# Mutations in a nanobody directed at the antiterminator Rof

The chosen site on the transcriptional antiterminator Rof, from Gammaproteobacteria, posed a mixed chemical problem. It spanned a helix end, loops and strands, where nonpolar side chains lay among polar groups, and a partner had to accommodate both. All structures and binding effects reported here were computed, and none was measured.

Target sequence: MNDDSYTPIDCGVHDQLELACMRGLAMRLTTESECLTGVPLTTRTSPERAEWLVFQLASGKREIRLDHIRKLEPLDGRQTSEPIVFAPQR

Starting nanobody sequence: EVQLVESGGGLVQAGDSLRLSCTASGRISRNRPMAWFRQAPGKEREFVSVILPLVAVTDYADSVRGRFSISADSAKNTVYLQMNSLKPEDTAVYYCAVARPGVRFTDRPPESYEHWGQGTQVTVSS

Co-folded model of the target and the binder:
């Protein structure tokens, strides 16, 4: 049975993610299994104390657990923001 | 300078549908939200719906959710508002606008928007 325990992400990466949510711009989100486009809205903590990104897609809102995210990057190449790179899963 | 022009308003009966159009005369970044607002006589301008064209994400005021649908056609520089199941309380002048730079998709106050069109009248009789 695989252990799917939540692993907190680096504090610096979390700060970058919060800033991206405040900016509210279109971004590409890459997870372990998929690539999504949309708008980061906010983060939330579940009762199990895992953190989730609320990500607005054209099809609706998705919640993605932070430790499954590999990268979050601007879609508009005119943005000066650098991609947010999450540590590889160990 | 960008100018927005609304069209498609008219007089209809309750339960009818209308489709509004908002056409931009100049280039607007697809990464800036575009929204519909409405204003009934004696009332303040209120948020109706928003789209972020680059990724086609949308949102709606609770009073219109499920009845109205916003969309964009980037090739035509046009944003649409499909209004179904119209009610007399939907009677208003409808405006489109572009969010100011740096304004988030979730920001709804009219002060966050610019390049307002002249508006198109929608009148729904009972």

Residues were numbered sequentially along each chain, not by an antibody scheme. Each mutant was made from, and compared with, the best design up to that point, called the baseline.

## 1. Threonine 58 to lysine and phenylalanine 105 to glycine

Binder Thr58 in CDR2 grazed target Gln56, and binder Phe105 in CDR3 lay lightly against target Gly24 and Gln56. Changing them to lysine and glycine amounted to a large downgrade in predicted binding, and the baseline stayed. The mutant could not be placed reliably on Rof. Loss of the ring, a looser loop or the added charge might each have been responsible.

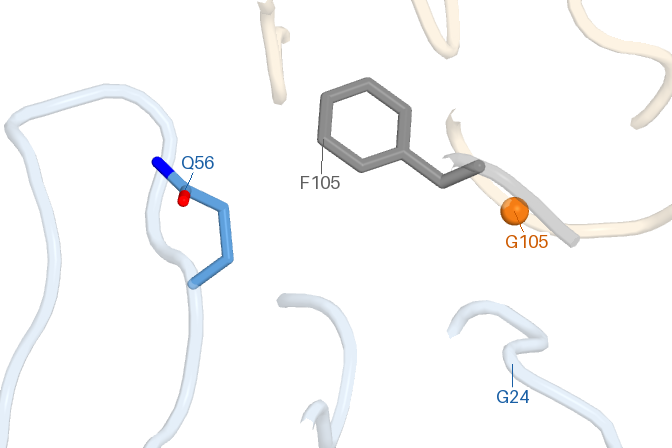
Phenylalanine 105 to glycine near target Gly24 and Gln56, with the mutant laid onto the earlier pose (old side chain gray, new orange, target blue). Throughout, dashed lines are the polar contacts of just the one model drawn; the text follows the consensus of the predictions, so the two can differ.

## 2. Leucine 52 to isoleucine and glycine 102 to aspartate

Binder Leu52 in CDR2 brushed target Ala26 and Val39, while binder Gly102 in CDR3 had no lasting contact. With isoleucine and aspartate in their places, predicted binding improved, and both were carried forward.

Ile52 only grazed target Val39, and Asp102 stayed out of contact. However, binder Val57 now rested on target Val39, and binder Phe105 on target Val39 and Leu41. Binder Val55 lost target Gly38, and binder Arg104 lost target Met22. Better nonpolar packing along the strand may explain the gain, which could not be assigned to either mutation alone.

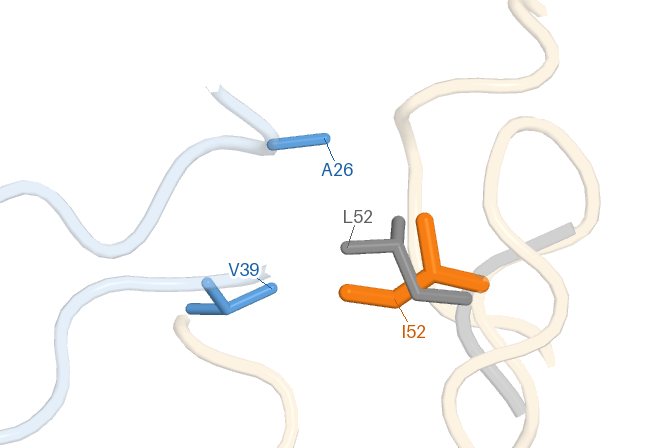
Leucine 52 to isoleucine, with target Ala26 and Val39.

## 3. Aspartate 107 to serine

Binder Asp107 in CDR3 made no persistent contact with Rof. When serine replaced it, predicted affinity held about level, and the baseline was kept. Serine made no contact either, so the charge here probably mattered little.

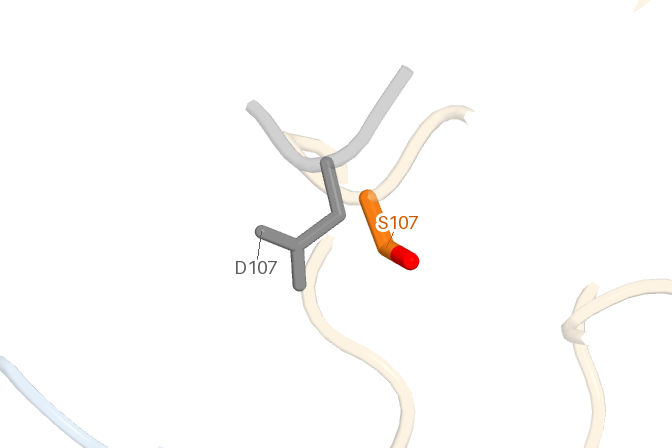
Aspartate 107 to serine, with no target residue near enough to draw.

## 4. Asparagine 31 to valine

Binder Asn31 in CDR1 formed a hydrogen bond to the backbone of target Ala26. The verdict on valine was greatly reduced binding in the model, and asparagine was retained. No dependable pose emerged. A valine side chain cannot form hydrogen bonds, so it probably left that backbone group without a partner.

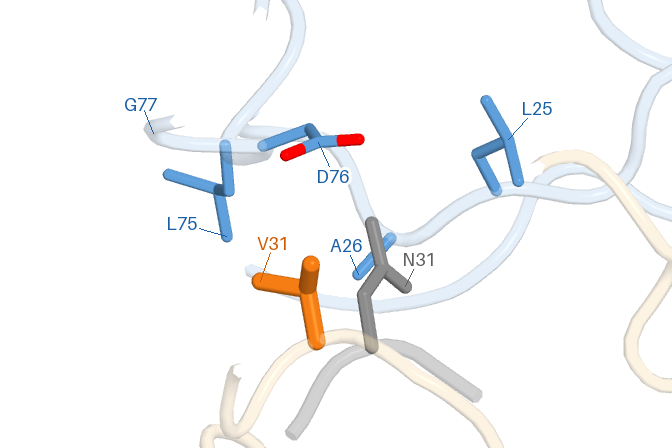
Asparagine 31 to valine, among target Leu25, Ala26, Leu75, Asp76 and Gly77.

## 5. Serine 29 to arginine

Binder Ser29 in CDR1 had no steady partner on the target. Arginine was a severe downgrade to predicted binding and was discarded. The mutant's position on Rof was uncertain. A long, positive side chain may have crowded the nearby target surface or been repelled by target Arg78.

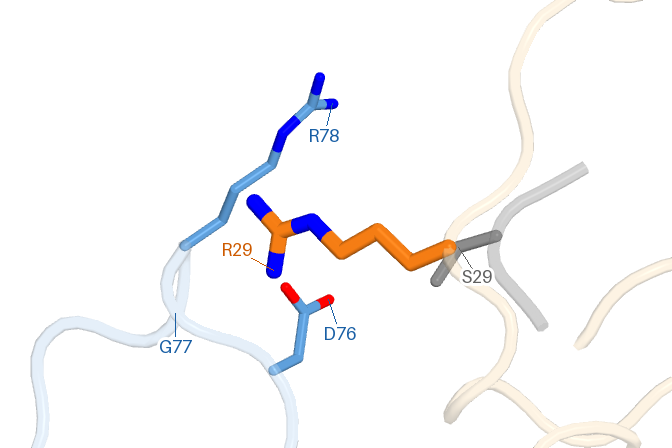
Serine 29 to arginine, near target Asp76, Gly77 and Arg78.

## 6. Serine 29 to aspartate

The same non-contacting binder serine was changed to aspartate. With this mutation, computed binding held roughly steady, and serine remained. Asp29 formed a salt bridge with target Arg78 but also approached the like charge of target Asp76. The attraction and repulsion may have cancelled.

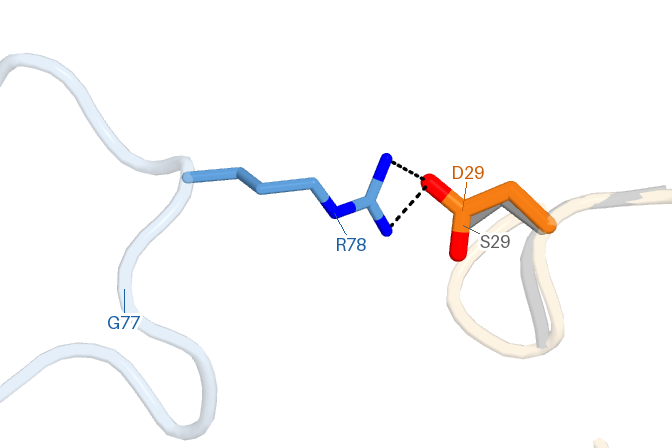
Serine 29 to aspartate, near target Gly77 and Arg78.

## 7. Proline 33 to arginine

Binder Pro33 in CDR1 had no sustained contact with Rof. When arginine was introduced, predicted affinity rose, and the mutant became the baseline.

Arg33 lay against target Gly24 and hydrogen-bonded to its backbone. Binder Asn31 gained contact with target Leu25, binder Val57 reached target Ala58, and binder Arg104 moved from target Arg23 to Met22. Glycine leaves its backbone accessible, which probably suited a long hydrogen-bond donor.

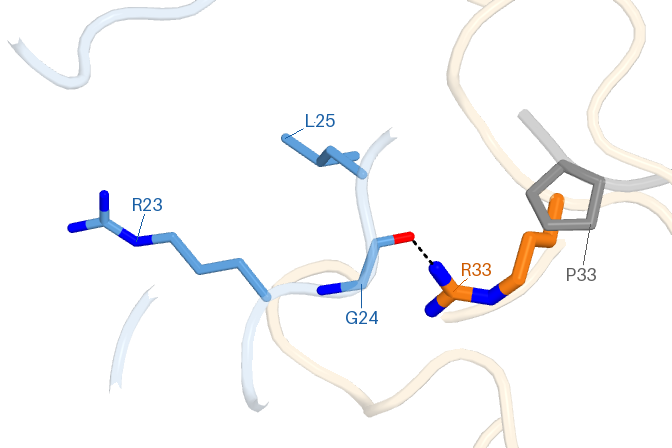
Proline 33 to arginine, beside target Arg23, Gly24 and Leu25.

## 8. Valine 57 to phenylalanine and valine 103 to threonine

Binder Val57 in CDR2 nestled against target Val39, Leu57 and Ala58, while binder Val103 in CDR3 skimmed target Met22, Arg23 and Gly24. The verdict on phenylalanine and threonine together was sharply reduced predicted binding, so the baseline stood. No credible complex was obtained. The ring may have been too large for the space valine filled, although this mutant could not separate the two mutations.

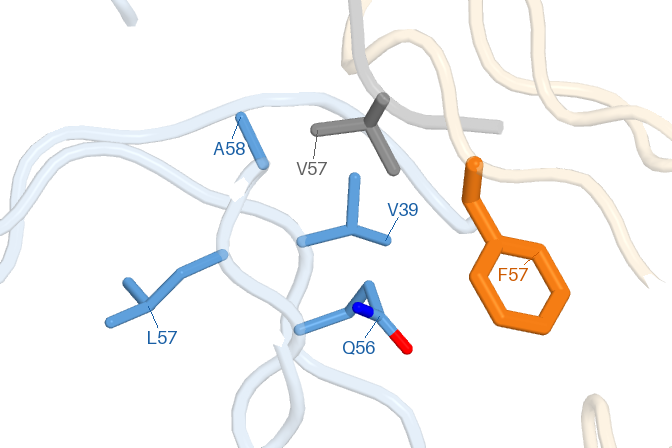
Valine 57 to phenylalanine, with target Val39, Gln56, Leu57 and Ala58.

## 9. Asparagine 31 to aspartate and valine 103 to aspartate

Binder Asn31 contacted target Leu25 and Ala26 and bonded to the Ala26 backbone, while binder Val103 lightly met target Met22 to Gly24. The two aspartates were a major downgrade to modelled binding and were dropped. The binding mode was unresolved. Aspartate lacks asparagine's hydrogen-bond donor, and either new charge could have been costly to bury.

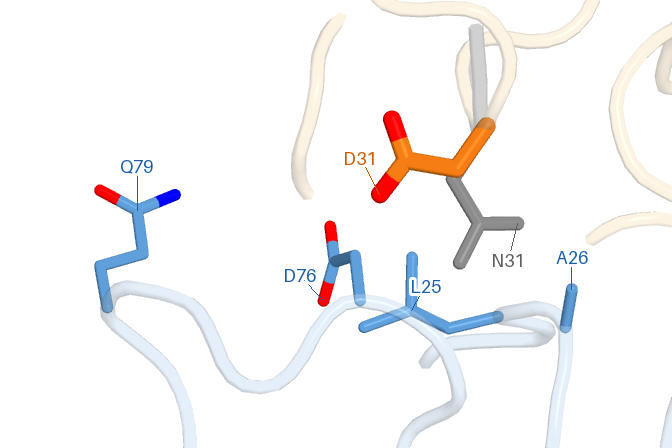
Asparagine 31 to aspartate, near target Leu25, Ala26, Asp76 and Gln79.

## 10. Arginine 33 to glutamate

Binder Arg33 leaned on target Gly24 and bonded to its backbone. With glutamate, predicted binding weakened greatly, and arginine was kept. The mutant had no well-defined pose. Glutamate fared far worse than the non-contacting proline had suggested a lost bond alone would, perhaps because it put negative charge near backbone carbonyl oxygens.

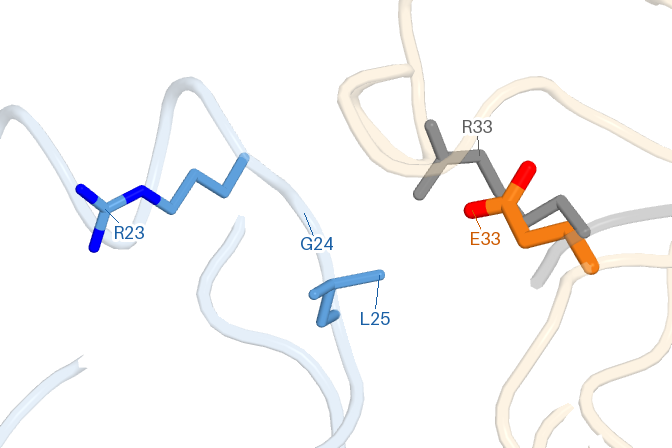
Arginine 33 to glutamate, beside target Arg23, Gly24 and Leu25.

## 11. Asparagine 31 to lysine

Binder Asn31 sat against target Leu25 and Ala26, hydrogen-bonded to the latter's backbone. When lysine was substituted, computed affinity fell steeply, and the baseline was unchanged. No trustworthy placement was found. Lysine can donate hydrogen bonds, but its length and charge probably ill suited a space fitted by a short, neutral amide.

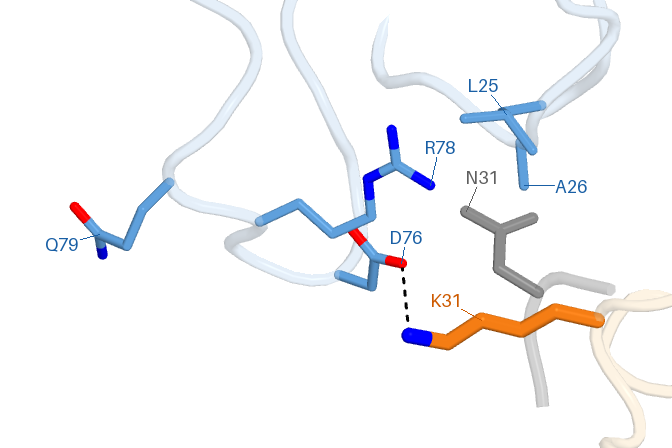
Asparagine 31 to lysine, near target Leu25, Ala26, Asp76, Arg78 and Gln79.

## 12. Leucine 54 to tyrosine

Binder Leu54 in CDR2 made a nonpolar contact with target Leu75. The verdict on tyrosine was much weaker predicted binding, and leucine stayed. The complex could not be modelled with confidence. The larger, rigid ring may have fitted this surface less well than leucine.

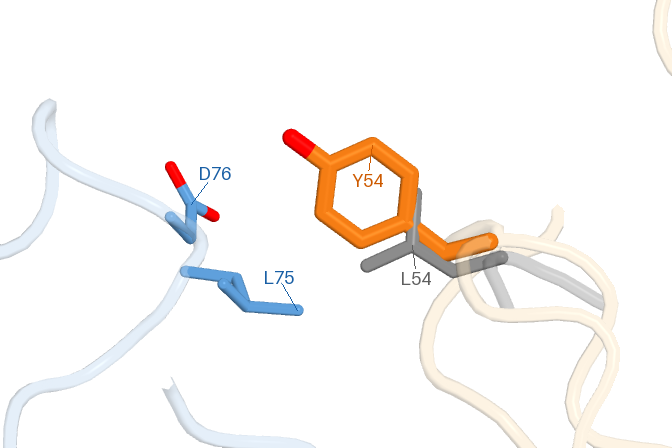
Leucine 54 to tyrosine, near target Leu75 and Asp76.

## 13. Valine 103 to threonine

Binder Val103 had only glancing contact with target Met22, Arg23 and Gly24. Threonine, introduced alone, was an upgrade to predicted binding and entered the baseline.

The backbone of Thr103 formed a hydrogen bond with that of target Met22. Threonine keeps valine's branched shape but adds a hydroxyl, which may have helped the loop settle against the polar helix end. The result also pointed to binder Phe57 as the likely liability in mutant 8.

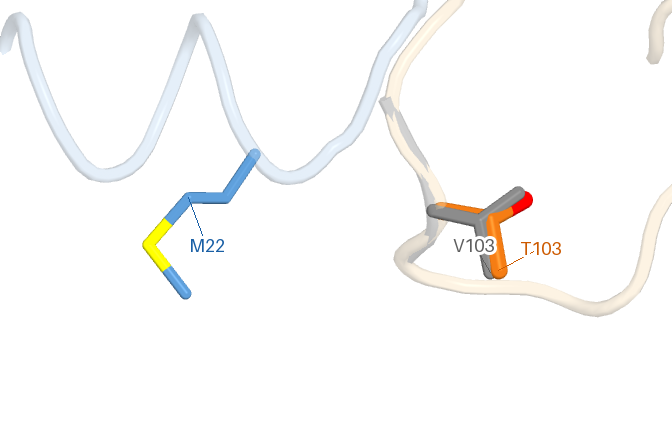
Valine 103 to threonine, with target Met22.

## 14. Leucine 54 to tyrosine with threonine 103 present

Binder Leu54, still resting on target Leu75, was changed to tyrosine in the new baseline. With this mutation, modelled binding weakened, and leucine was retained. This time a pose was obtained, with Tyr54 against target Leu75. Binder Thr103 may have steadied the complex, but the ring again appeared to be a poorer fit.

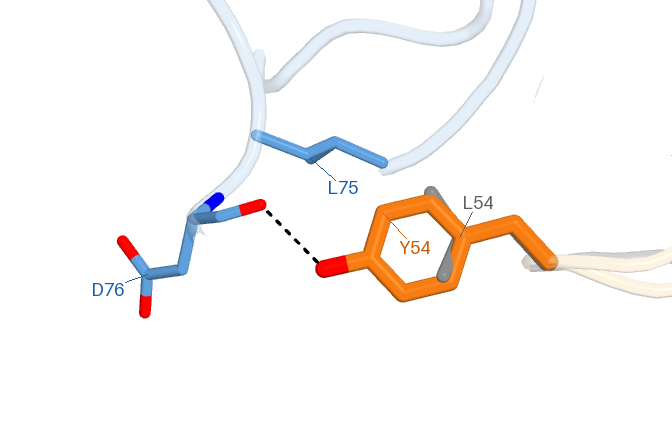
Leucine 54 to tyrosine in the threonine 103 background, near target Leu75 and Asp76.

## 15. Asparagine 31 to leucine

Binder Asn31 still touched target Leu25 and Ala26 and bonded to the Ala26 backbone. When leucine took its place, predicted affinity dropped sharply, and the baseline stood. The mutant adopted no reliable pose. Leucine is close to asparagine in size, which suggested that the amide's hydrogen bonding mattered beyond filling space.

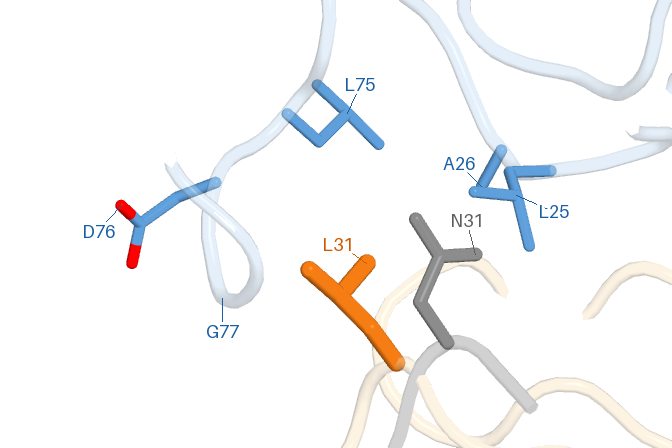
Asparagine 31 to leucine, among target Leu25, Ala26, Leu75, Asp76 and Gly77.

## 16. Threonine 103 to glutamine

Binder Thr103 shared a backbone hydrogen bond with target Met22. The verdict on glutamine was reduced computed binding, so threonine stayed. Gln103 preserved the bond, and binder Arg104 gained its own backbone bond to target Met22, so the contacts did not explain the loss. A compact, branched side chain may have held the loop better.

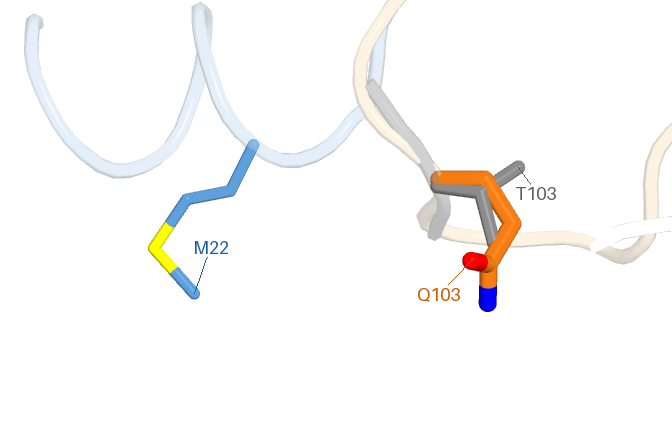
Threonine 103 to glutamine, with target Met22.

## 17. Valine 57 to proline

Binder Val57 lay against target Val39, Gln56 and Leu57. Proline was a downgrade to predicted binding and was not adopted. Of those partners, Pro57 kept only target Val39. Binder Ile52 gained contact with target Ala26, while binder Val55 lost it. Proline's constrained backbone probably reshaped CDR2 and covered less of the strands.

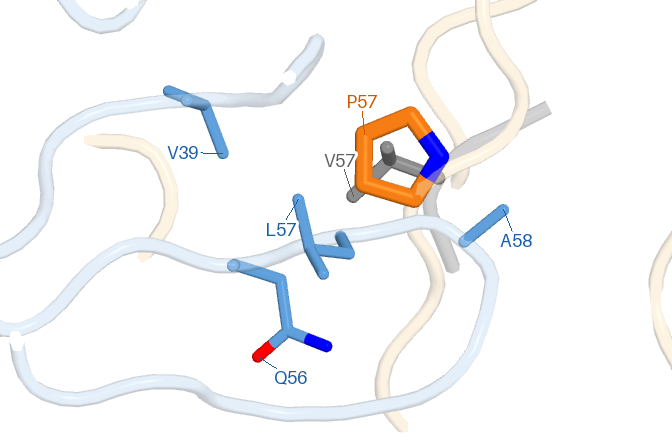
Valine 57 to proline, with target Val39, Gln56, Leu57 and Ala58.

## The best design and what the site favored

Mutant 13 was the best design, with a confidently modelled interface and far better predicted binding than the start. It carried leucine 52 to isoleucine, glycine 102 to aspartate, proline 33 to arginine and valine 103 to threonine.

Final sequence: EVQLVESGGGLVQAGDSLRLSCTASGRISRNRRMAWFRQAPGKEREFVSVIIPLVAVTDYADSVRGRFSISADSAKNTVYLQMNSLKPEDTAVYYCAVARPDTRFTDRPPESYEHWGQGTQVTVSS

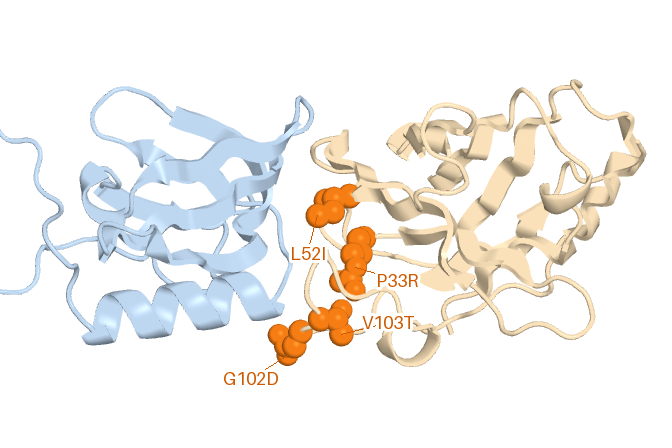
The final complex, with the target pale blue, the binder pale orange and side chains that differ from the start as orange spheres.

The predictions favored polar partners for the target's backbone from Met22 to Ala26. Binder position 31 needed asparagine's short, neutral amide at target Ala26, and position 103 did best with a small, polar threonine at target Met22. Position 33 favored arginine, although its bond to target Gly24 was not among the main contacts of the final model.

Around these, the predictions favored moderately sized aliphatic residues: binder Leu54 on target Leu75, and binder Val57 on target Val39, Gln56 and Leu57. Binder Val55 covered target Ala26 and Thr37. In CDR3, Arg104 lay on target Met22 and bonded to the backbone of target Leu41, Phe105 covered target Val39 and Leu41, and Thr106 also met target Leu41. None of these last four binder positions was tested alone.

The predictions argued against replacing binder Asn31, and against arginine at binder position 29, glutamate at 33, tyrosine at 54, glutamine at 103, and proline or probably phenylalanine at 57. They gave no reason to add a salt bridge where a like charge lay alongside.